Mutating a minibinder against an IS200/IS605 family transposase

The target is a bacterial IS200/IS605 family transposase, or possibly one domain of it. Its site combines beta strands with neighbouring loops and helices, and the binder is a 73-residue miniprotein. Every structure and every effect on binding here is computed by a prediction model, not measured.

Target sequence: MNSHIQVYLHLVWGTWNRDEIILPSFERELWGELRNLVEKQGCRLLALGGTGNHVHLLVQFNATQTIADFVQILKGGSSIWVNEKVRPNLFFKWQGAYGAFSVGHREVPEIIGYIKKQKQHHANGTTTVGYETTNN

Starting binder sequence: EPPPLDSVLEEVRYRGFTLELHDRNVIVRLPDGGAYEIVDFDDEDLSDEEKLEAAKDIVDMAPDFLRARARRR

Predicted complex (target, then binder):
């Protein structure tokens, strides 16, 4: 009998005050640190995306830890990492809230697609600087 | 049957979702009784109003299929 239970979680949170502080210059490094923090907790990152003011993760989550503790490590660890190692003068801060939505196995591809489109949503067009093709 | 241990402190309708304020979180419910989402808070200084506003912000980030089910108009 398999006692290991796998749960898919869609996690979402923004920067404090929705400030546009996830800059193109370090966004990929921040995504990498978030992936590292997910994997060090024994979980698997299935998708990650976002804009200058928020992030979405789809995680295959182990039920051996609380969602709150898991997210606290992600938010706290990445915030400290940005402030100490990447942009110490930026004063990077996440909002004091996060959303967690359980995702069924059949919904996983749709959520992955949704998360990938975060960089392409022009409703977030204020974040085009680091993604755009330069034709000006 | 005994009543639930945690009571809803406040209920707010937002973009077709029902936001239920509880002691430590906000439960986001669809109008058809379907899926829900939990908004949790790690900032101890948030007022009830600030918690509900943060939950609305999280709802605005919801996947398109959930918003369509909630009938966002």
């Amino acid at each position: 009998m398999n006692s290991h239970i796998q749960v898919y979680l869609h996690l979402v949170w923004g920067t404090w005050n929705r400030d546009e502080i996830i800059l193109p210059s370090f966004e990929r490094e921040l995504w990498g640190e978030l992936r590292n923090l997910v994997e060090k907790q024994g979980c698997r990152l299935l998708a990650l995306g976002g804009t200058g003011n928020h992030v979405h993760l789809l995680v295959q989550f182990n039920a051996t830890q609380t969602i709150a503790d898991f997210v606290q490590i992600l938010k706290g660890g990445s915030s400290i990492w940005v402030n100490e190692k990447v942009r110490p003068n930026l004063f990077f801060k996440w909002q004091g809230a996060y959303g967690a939505f359980s995702v069924g196995h059949r919904e996983v591809p749709e959520i992955i697609g949704y998360i990938k489109k975060q960089k392409q949503h022009h409703a977030n067009g204020t974040t085009t600087v680091g993604y755009e093709t330069t034709n000006n | 049957e005994p009543p639930p241990l945690d009571s809803v402190l406040e209920e707010v309708r937002y973009r077709g979702f029902t936001l239920e304020l509880h002691d430590r979180n906000v439960i986001v419910r669809l109008p058809d009784g379907g899926a829900y989402e939990i908004v949790d808070f790690d900032d101890e200084d948030l007022s009830d109003e600030e918690k509900l506003e943060a939950a609305k912000d999280i709802v605005d980030m919801a996947p398109d299929f959930l918003r369509a089910r909630a009938r966002r108009r």

At the start, the binder's fourth strand pairs with the target's backbone at Tyr98 and Ala100, while its first helix covers target Val12. Each step mutates the parent sequence, the best design so far, and is compared with it.

Step 1 is Asp57Ser+Ile58Thr, which is predicted to make binding weaker. In the parent's first helix, Asp57 forms a salt bridge with target Arg18, and Ile58 lies against target Val12 and Tyr98. The variant cannot be placed reliably, so its contacts are unknown, but losing charge and nonpolar surface together may explain the drop. The parent stays.

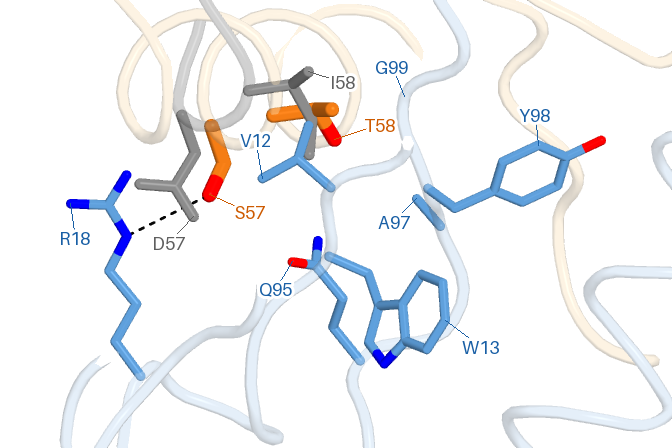
Ile58Thr and Asp57Ser near target Val12, Arg18 and Tyr98, with old side chains gray, new ones orange and target residues blue. In every panel, a dashed line is a polar contact in that particular model; only those that persist from model to model count as bonds in the text.

Step 2 is Asp40Gly+Phe65His. Predicted verdict: improved binder. On the pairing strand, Gly40 gives up aspartate's side-chain contacts with target Tyr98 but keeps the backbone hydrogen bond. In the second helix, His65 meets target Ile111 as phenylalanine did, and binder Glu37 gains contact with target Gly99. These changes do not clearly explain the gain. The variant becomes the parent sequence.

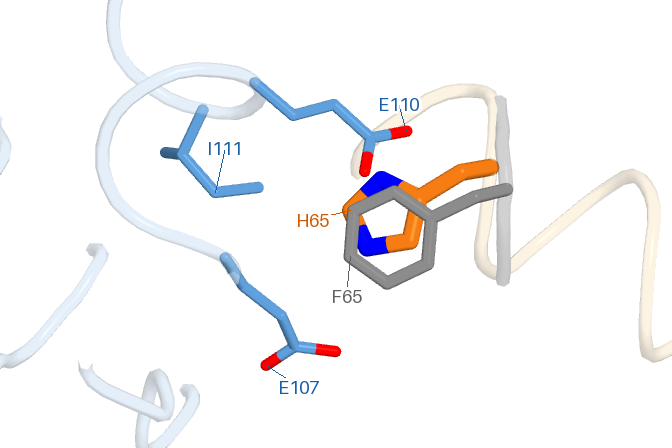
Phe65His with target Glu107, Glu110 and Ile111.

Step 3 is Phe41Ile+Ala68Met, and predicted binding goes up. Strand residue 41 goes from resting on target Ala97 to grazing it, while the longer Met68 reaches from the second helix to target Glu110. Binder Asp42 trades packing at target Gly96 for Tyr98 and adds a hydrogen bond to the Ala97 backbone. A better-seated loop or the added reach could be responsible, and both mutations carry forward.

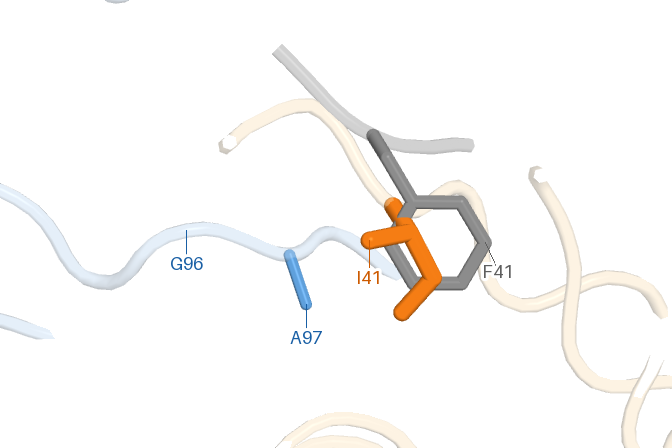
Phe41Ile with target Gly96 and Ala97.

On the prediction for step 4, Ile41Met+Asp64Lys would make binding much weaker. Met41 and Lys64 turn glancing contacts with target Ala97 and Tyr114, respectively, into fuller ones. However, binder Ile38 loses its backbone bond to target Ala100, and binder Val39 now pairs with target Tyr98. The strand appears to slip out of register, so local packing may come at a high price. Neither mutation is kept.

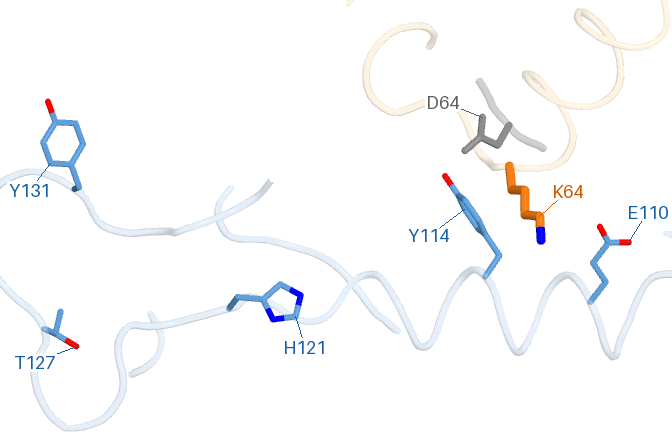
Asp64Lys with target Glu110, Tyr114 and His121.

Step 5 is Asp43Ile+Ala62Gly. Computed verdict: greatly impaired binder. Ile43 still touches target Gly96 but lacks the backbone hydrogen bond that Asp43 makes there. Gly62, between the binder's helices, loses alanine's contact with target Phe101. Both loops plausibly sit less securely, and the parent stays.

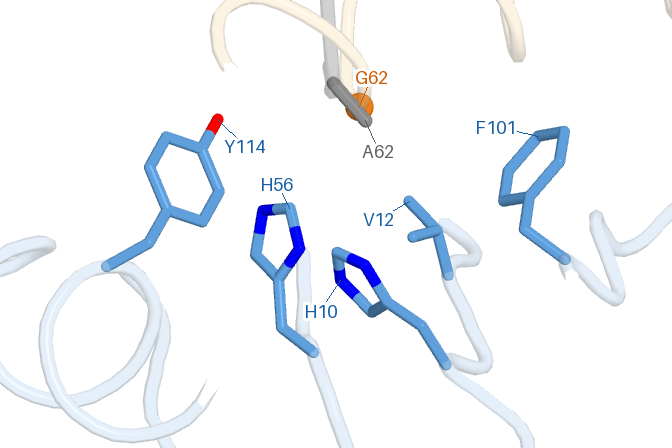
Ala62Gly with target His10, Val12 and Phe101.

With Asp42Asn+Ala54Gln in step 6, predicted binding stays about level. Asn42 replaces the salt bridge to target Lys75 with a hydrogen bond. Gln54, in the first helix, extends where alanine hardly reaches, bonding to the target backbone at Gly96 and Ala97. These gains may offset the lost charge and the loss of binder Ile38's bond to target Ala100. The parent is retained.

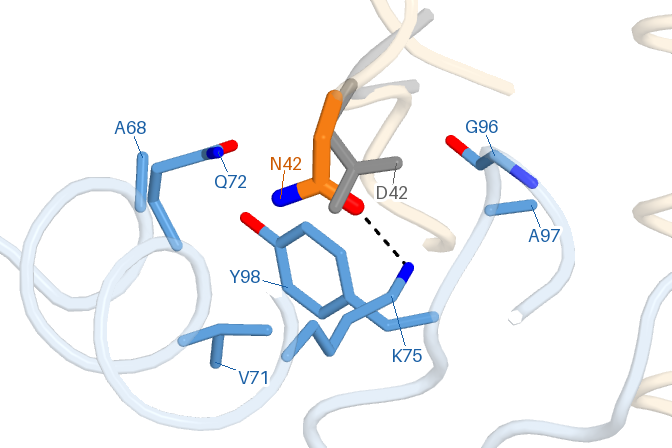
Asp42Asn with target Lys75, Gly96 and Tyr98.

Step 7, Leu46Glu+Met61Lys, would make binding much weaker in the model. Loop residue 46 exchanges packing against target Gly96 for a hydrogen bond. The parent's Met61 nestles among target Val12, Trp13, Gly14 and His54, whereas Lys61 keeps only Val12 and His54 of these and brings positive charge near target Arg18. Repulsion and poorer packing are likely causes, though Glu46 may contribute. Both are dropped.

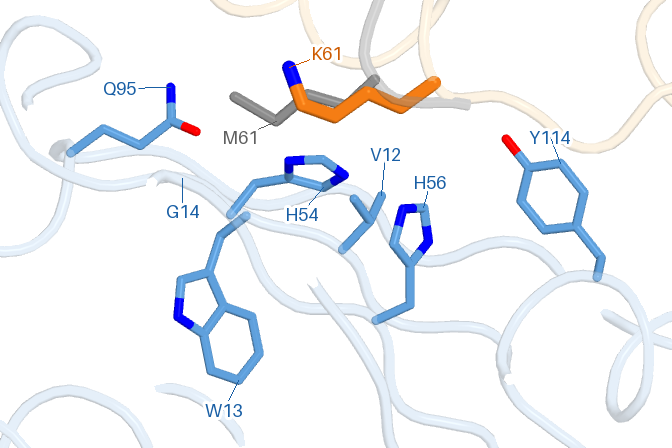
Met61Lys with target Val12, Trp13, Gly14 and His54.

Step 8 is Ser7Met+Glu37Met. Predicted verdict: improved binder. Loop residue 7 has no lasting target contact in either form. On the pairing strand, Met37 gives up glutamate's hydrogen bond to the target Ser102 backbone but covers Gly99 as well as Phe101. A nonpolar chain probably suits this surface better, although the mutations are not tested separately. This variant is the new parent sequence.

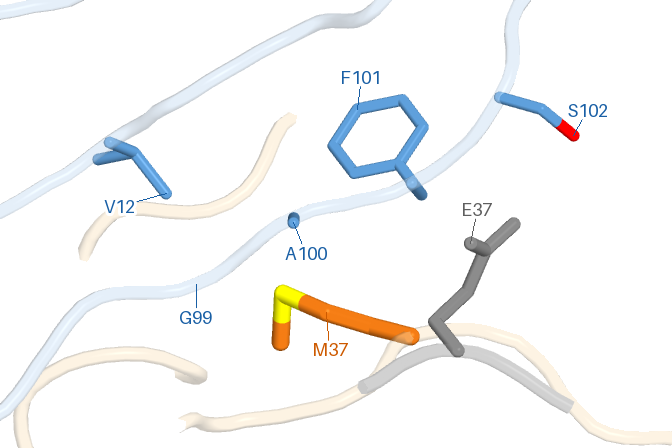
Glu37Met with target Gly99, Phe101 and Ser102.

In step 9, Ile41Leu+Ile58Thr, predicted binding goes down sharply. Leu41 skims target Gly96 and Ala97 much as isoleucine does. Ile58 fits against target Val12, Trp13, Gln95 and Tyr98, while the smaller, polar Thr58 makes only faint contacts, and binder Asp42 and Asp43 each lose a hydrogen bond. Thr58 also appears in step 1, which suggests, without isolating it, that this position needs nonpolar bulk. The parent stays.

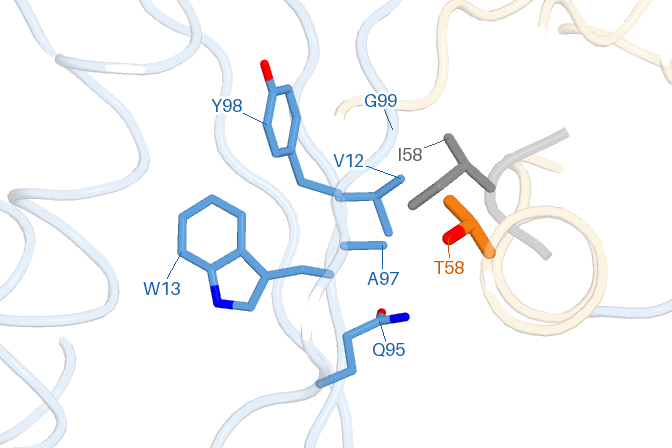
Ile58Thr with target Val12, Trp13, Gln95 and Tyr98.

For step 10, Pro63Arg+Leu66Asn would leave predicted binding little different. Pro63, between the helices, lies against target His10, Phe101 and Tyr114, and Leu66 against target Glu110 and Tyr114. In the variant the binder shifts, with Arg63 bonding to the target His121 backbone and Asn66 brushing target Thr134. The new placement seems to compensate, but the parent is retained.

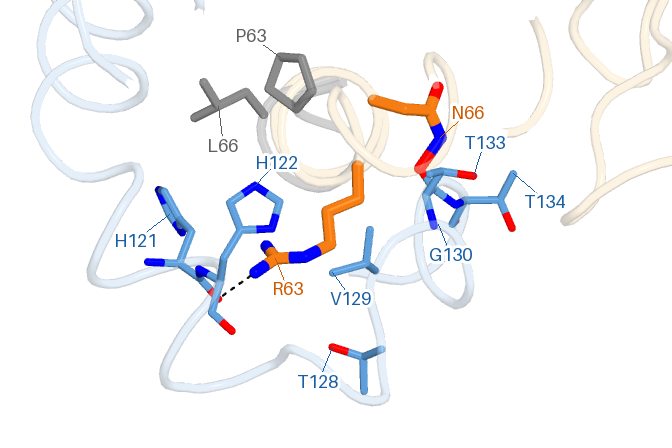
Pro63Arg and Leu66Asn with target His121 and Thr134, the old binder overlaid on the new pose.

Step 11 is Tyr36Thr+Ile38Val. Computed verdict: roughly equivalent binder. Strand residue 36 only grazes target Phe101 either way, and Val38 preserves the backbone bond to target Ala100. Smaller side chains seem acceptable where the main chain makes the contact. The parent is unchanged.

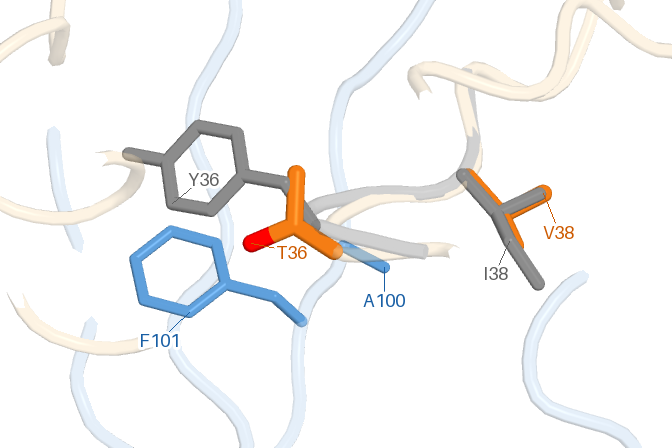
Ile38Val and Tyr36Thr with target Ala100 and Phe101.

With Asp60Gly+Ala62Glu in step 12, predicted binding goes down. Gly60 removes the parent's salt bridge from the first helix to target Arg18. Glu62 hydrogen-bonds to target His56 and Tyr114, well beyond alanine's light touch, but binder Ile58 leaves target Val12 and Trp13. The new bonds apparently do not repay these losses, and the variant is dropped.

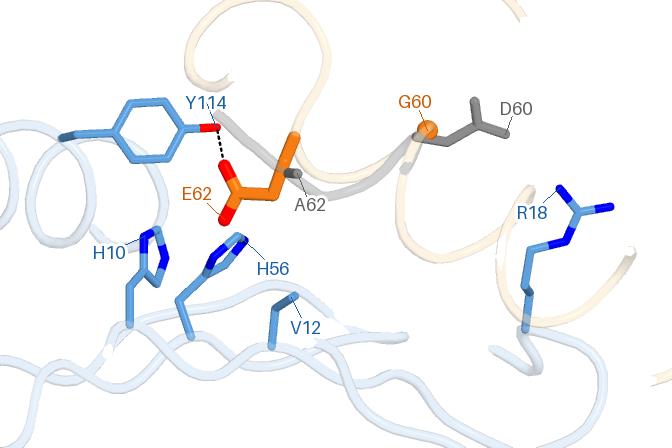
Ala62Glu and Asp60Gly with target Arg18, His56 and Tyr114.

Step 13, Gly40Gln+Asp42Phe, is expected to make binding weaker. Gln40 keeps the strand pairing and adds contact with target Tyr98. Phe42 spreads onto target Ala68, Val71 and Gln72, but forfeits the salt bridge to target Lys75 and the bond to Ala97. Alongside step 6, this suggests that position 42 benefits more from a polar link to Lys75 than from bulk. The parent stays.

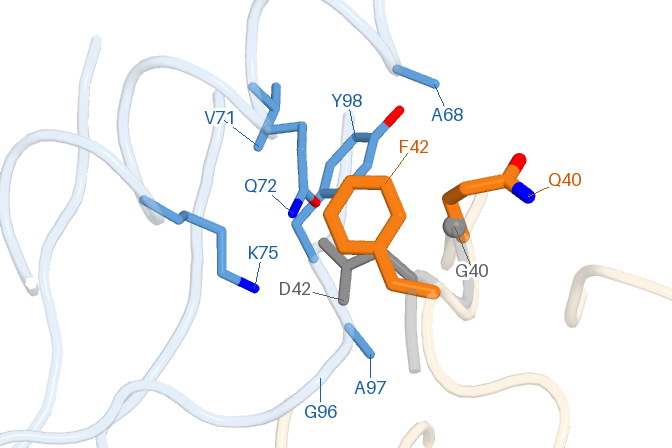
Asp42Phe and Gly40Gln with target Val71, Lys75 and Tyr98.

Step 14 is Leu66Gly+Arg69Pro. Predicted verdict: roughly equivalent binder. Leucine's contacts with target Glu110 and Tyr114 disappear, as does arginine's faint one with Glu110, while binder Tyr36 and Ala62 settle against target Phe101. Glycine and proline both tend to disrupt helices, so this part of the second helix seems to contribute little. Neither is adopted.

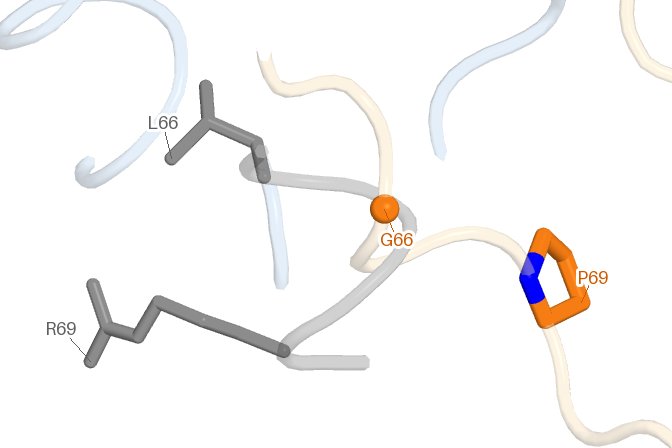
Leu66Gly and Arg69Pro, the old binder overlaid on the new pose, with no target residue close enough to draw.

In step 15, Met37Lys+Asp60Asn, computed binding goes down. Lys37 still meets target Phe101 but no longer covers Gly99, and neutral Asn60 cannot keep the salt bridge to target Arg18. The loss at 60 echoes step 12, though a charge on the nonpolar surface at 37 may also count. The parent stays.

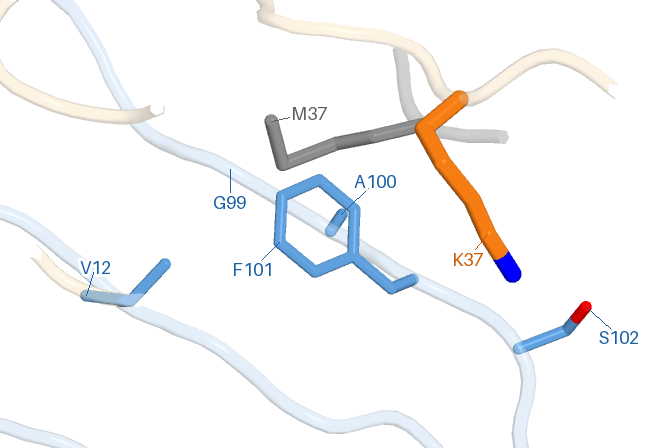
Met37Lys with target Gly99 and Phe101.

On the prediction for step 16, Met37Ile+Ile38Phe would make little difference to binding. Ile37 covers target Gly99 and Phe101 as methionine does. Phe38 retains the backbone bond to target Ala100 and touches Tyr98, which binder Asp42 now releases. Both strand positions appear to accept different nonpolar shapes, and the parent is retained.

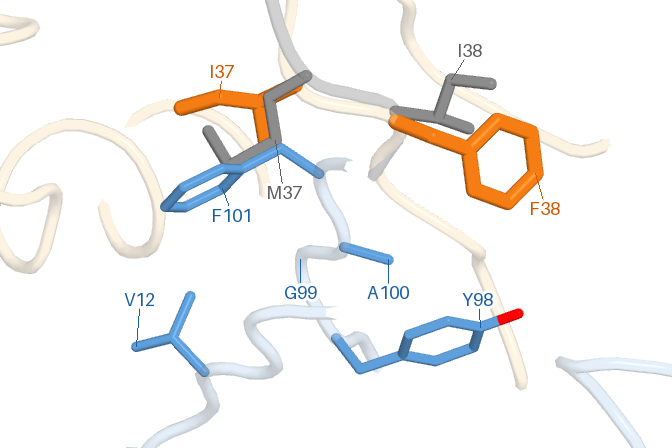
Met37Ile and Ile38Phe with target Tyr98, Gly99, Ala100 and Phe101.

The best design overall comes from step 8 and carries Ser7Met+Glu37Met+Asp40Gly+Phe41Ile+Phe65His+Ala68Met. It is predicted to bind far better than the start, with a confidently modelled interface.

Final binder sequence: EPPPLDMVLEEVRYRGFTLELHDRNVIVRLPDGGAYMIVGIDDEDLSDEEKLEAAKDIVDMAPDHLRMRARRR

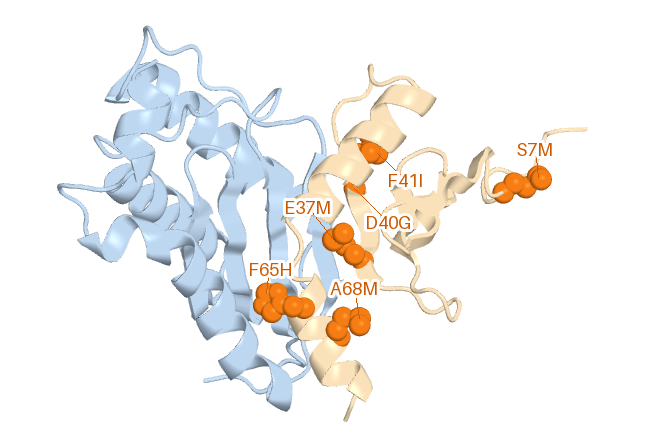
The final complex, with the target pale blue, the binder pale orange and side chains that differ from the start as orange spheres.

The predictions favor a binder whose backbone at 38, 40, 42 and 43 pairs in register with target Ala100, Tyr98 and Gly96. They favor nonpolar side chains at binder 37, over target Gly99 and Phe101, and at 58 and 61, around target Val12 and Trp13. Acidic residues at binder 57 and 60 suit target Arg18, and aspartate or perhaps asparagine at 42 suits target Lys75. Binder positions 36, 38, 66 and 69 look tolerant. Since the mutations come in pairs, these preferences are inferences, as are the things to avoid: threonine at 58, positive charge beside target Arg18, an aromatic ring at 42, and extra local contact that displaces the paired strand.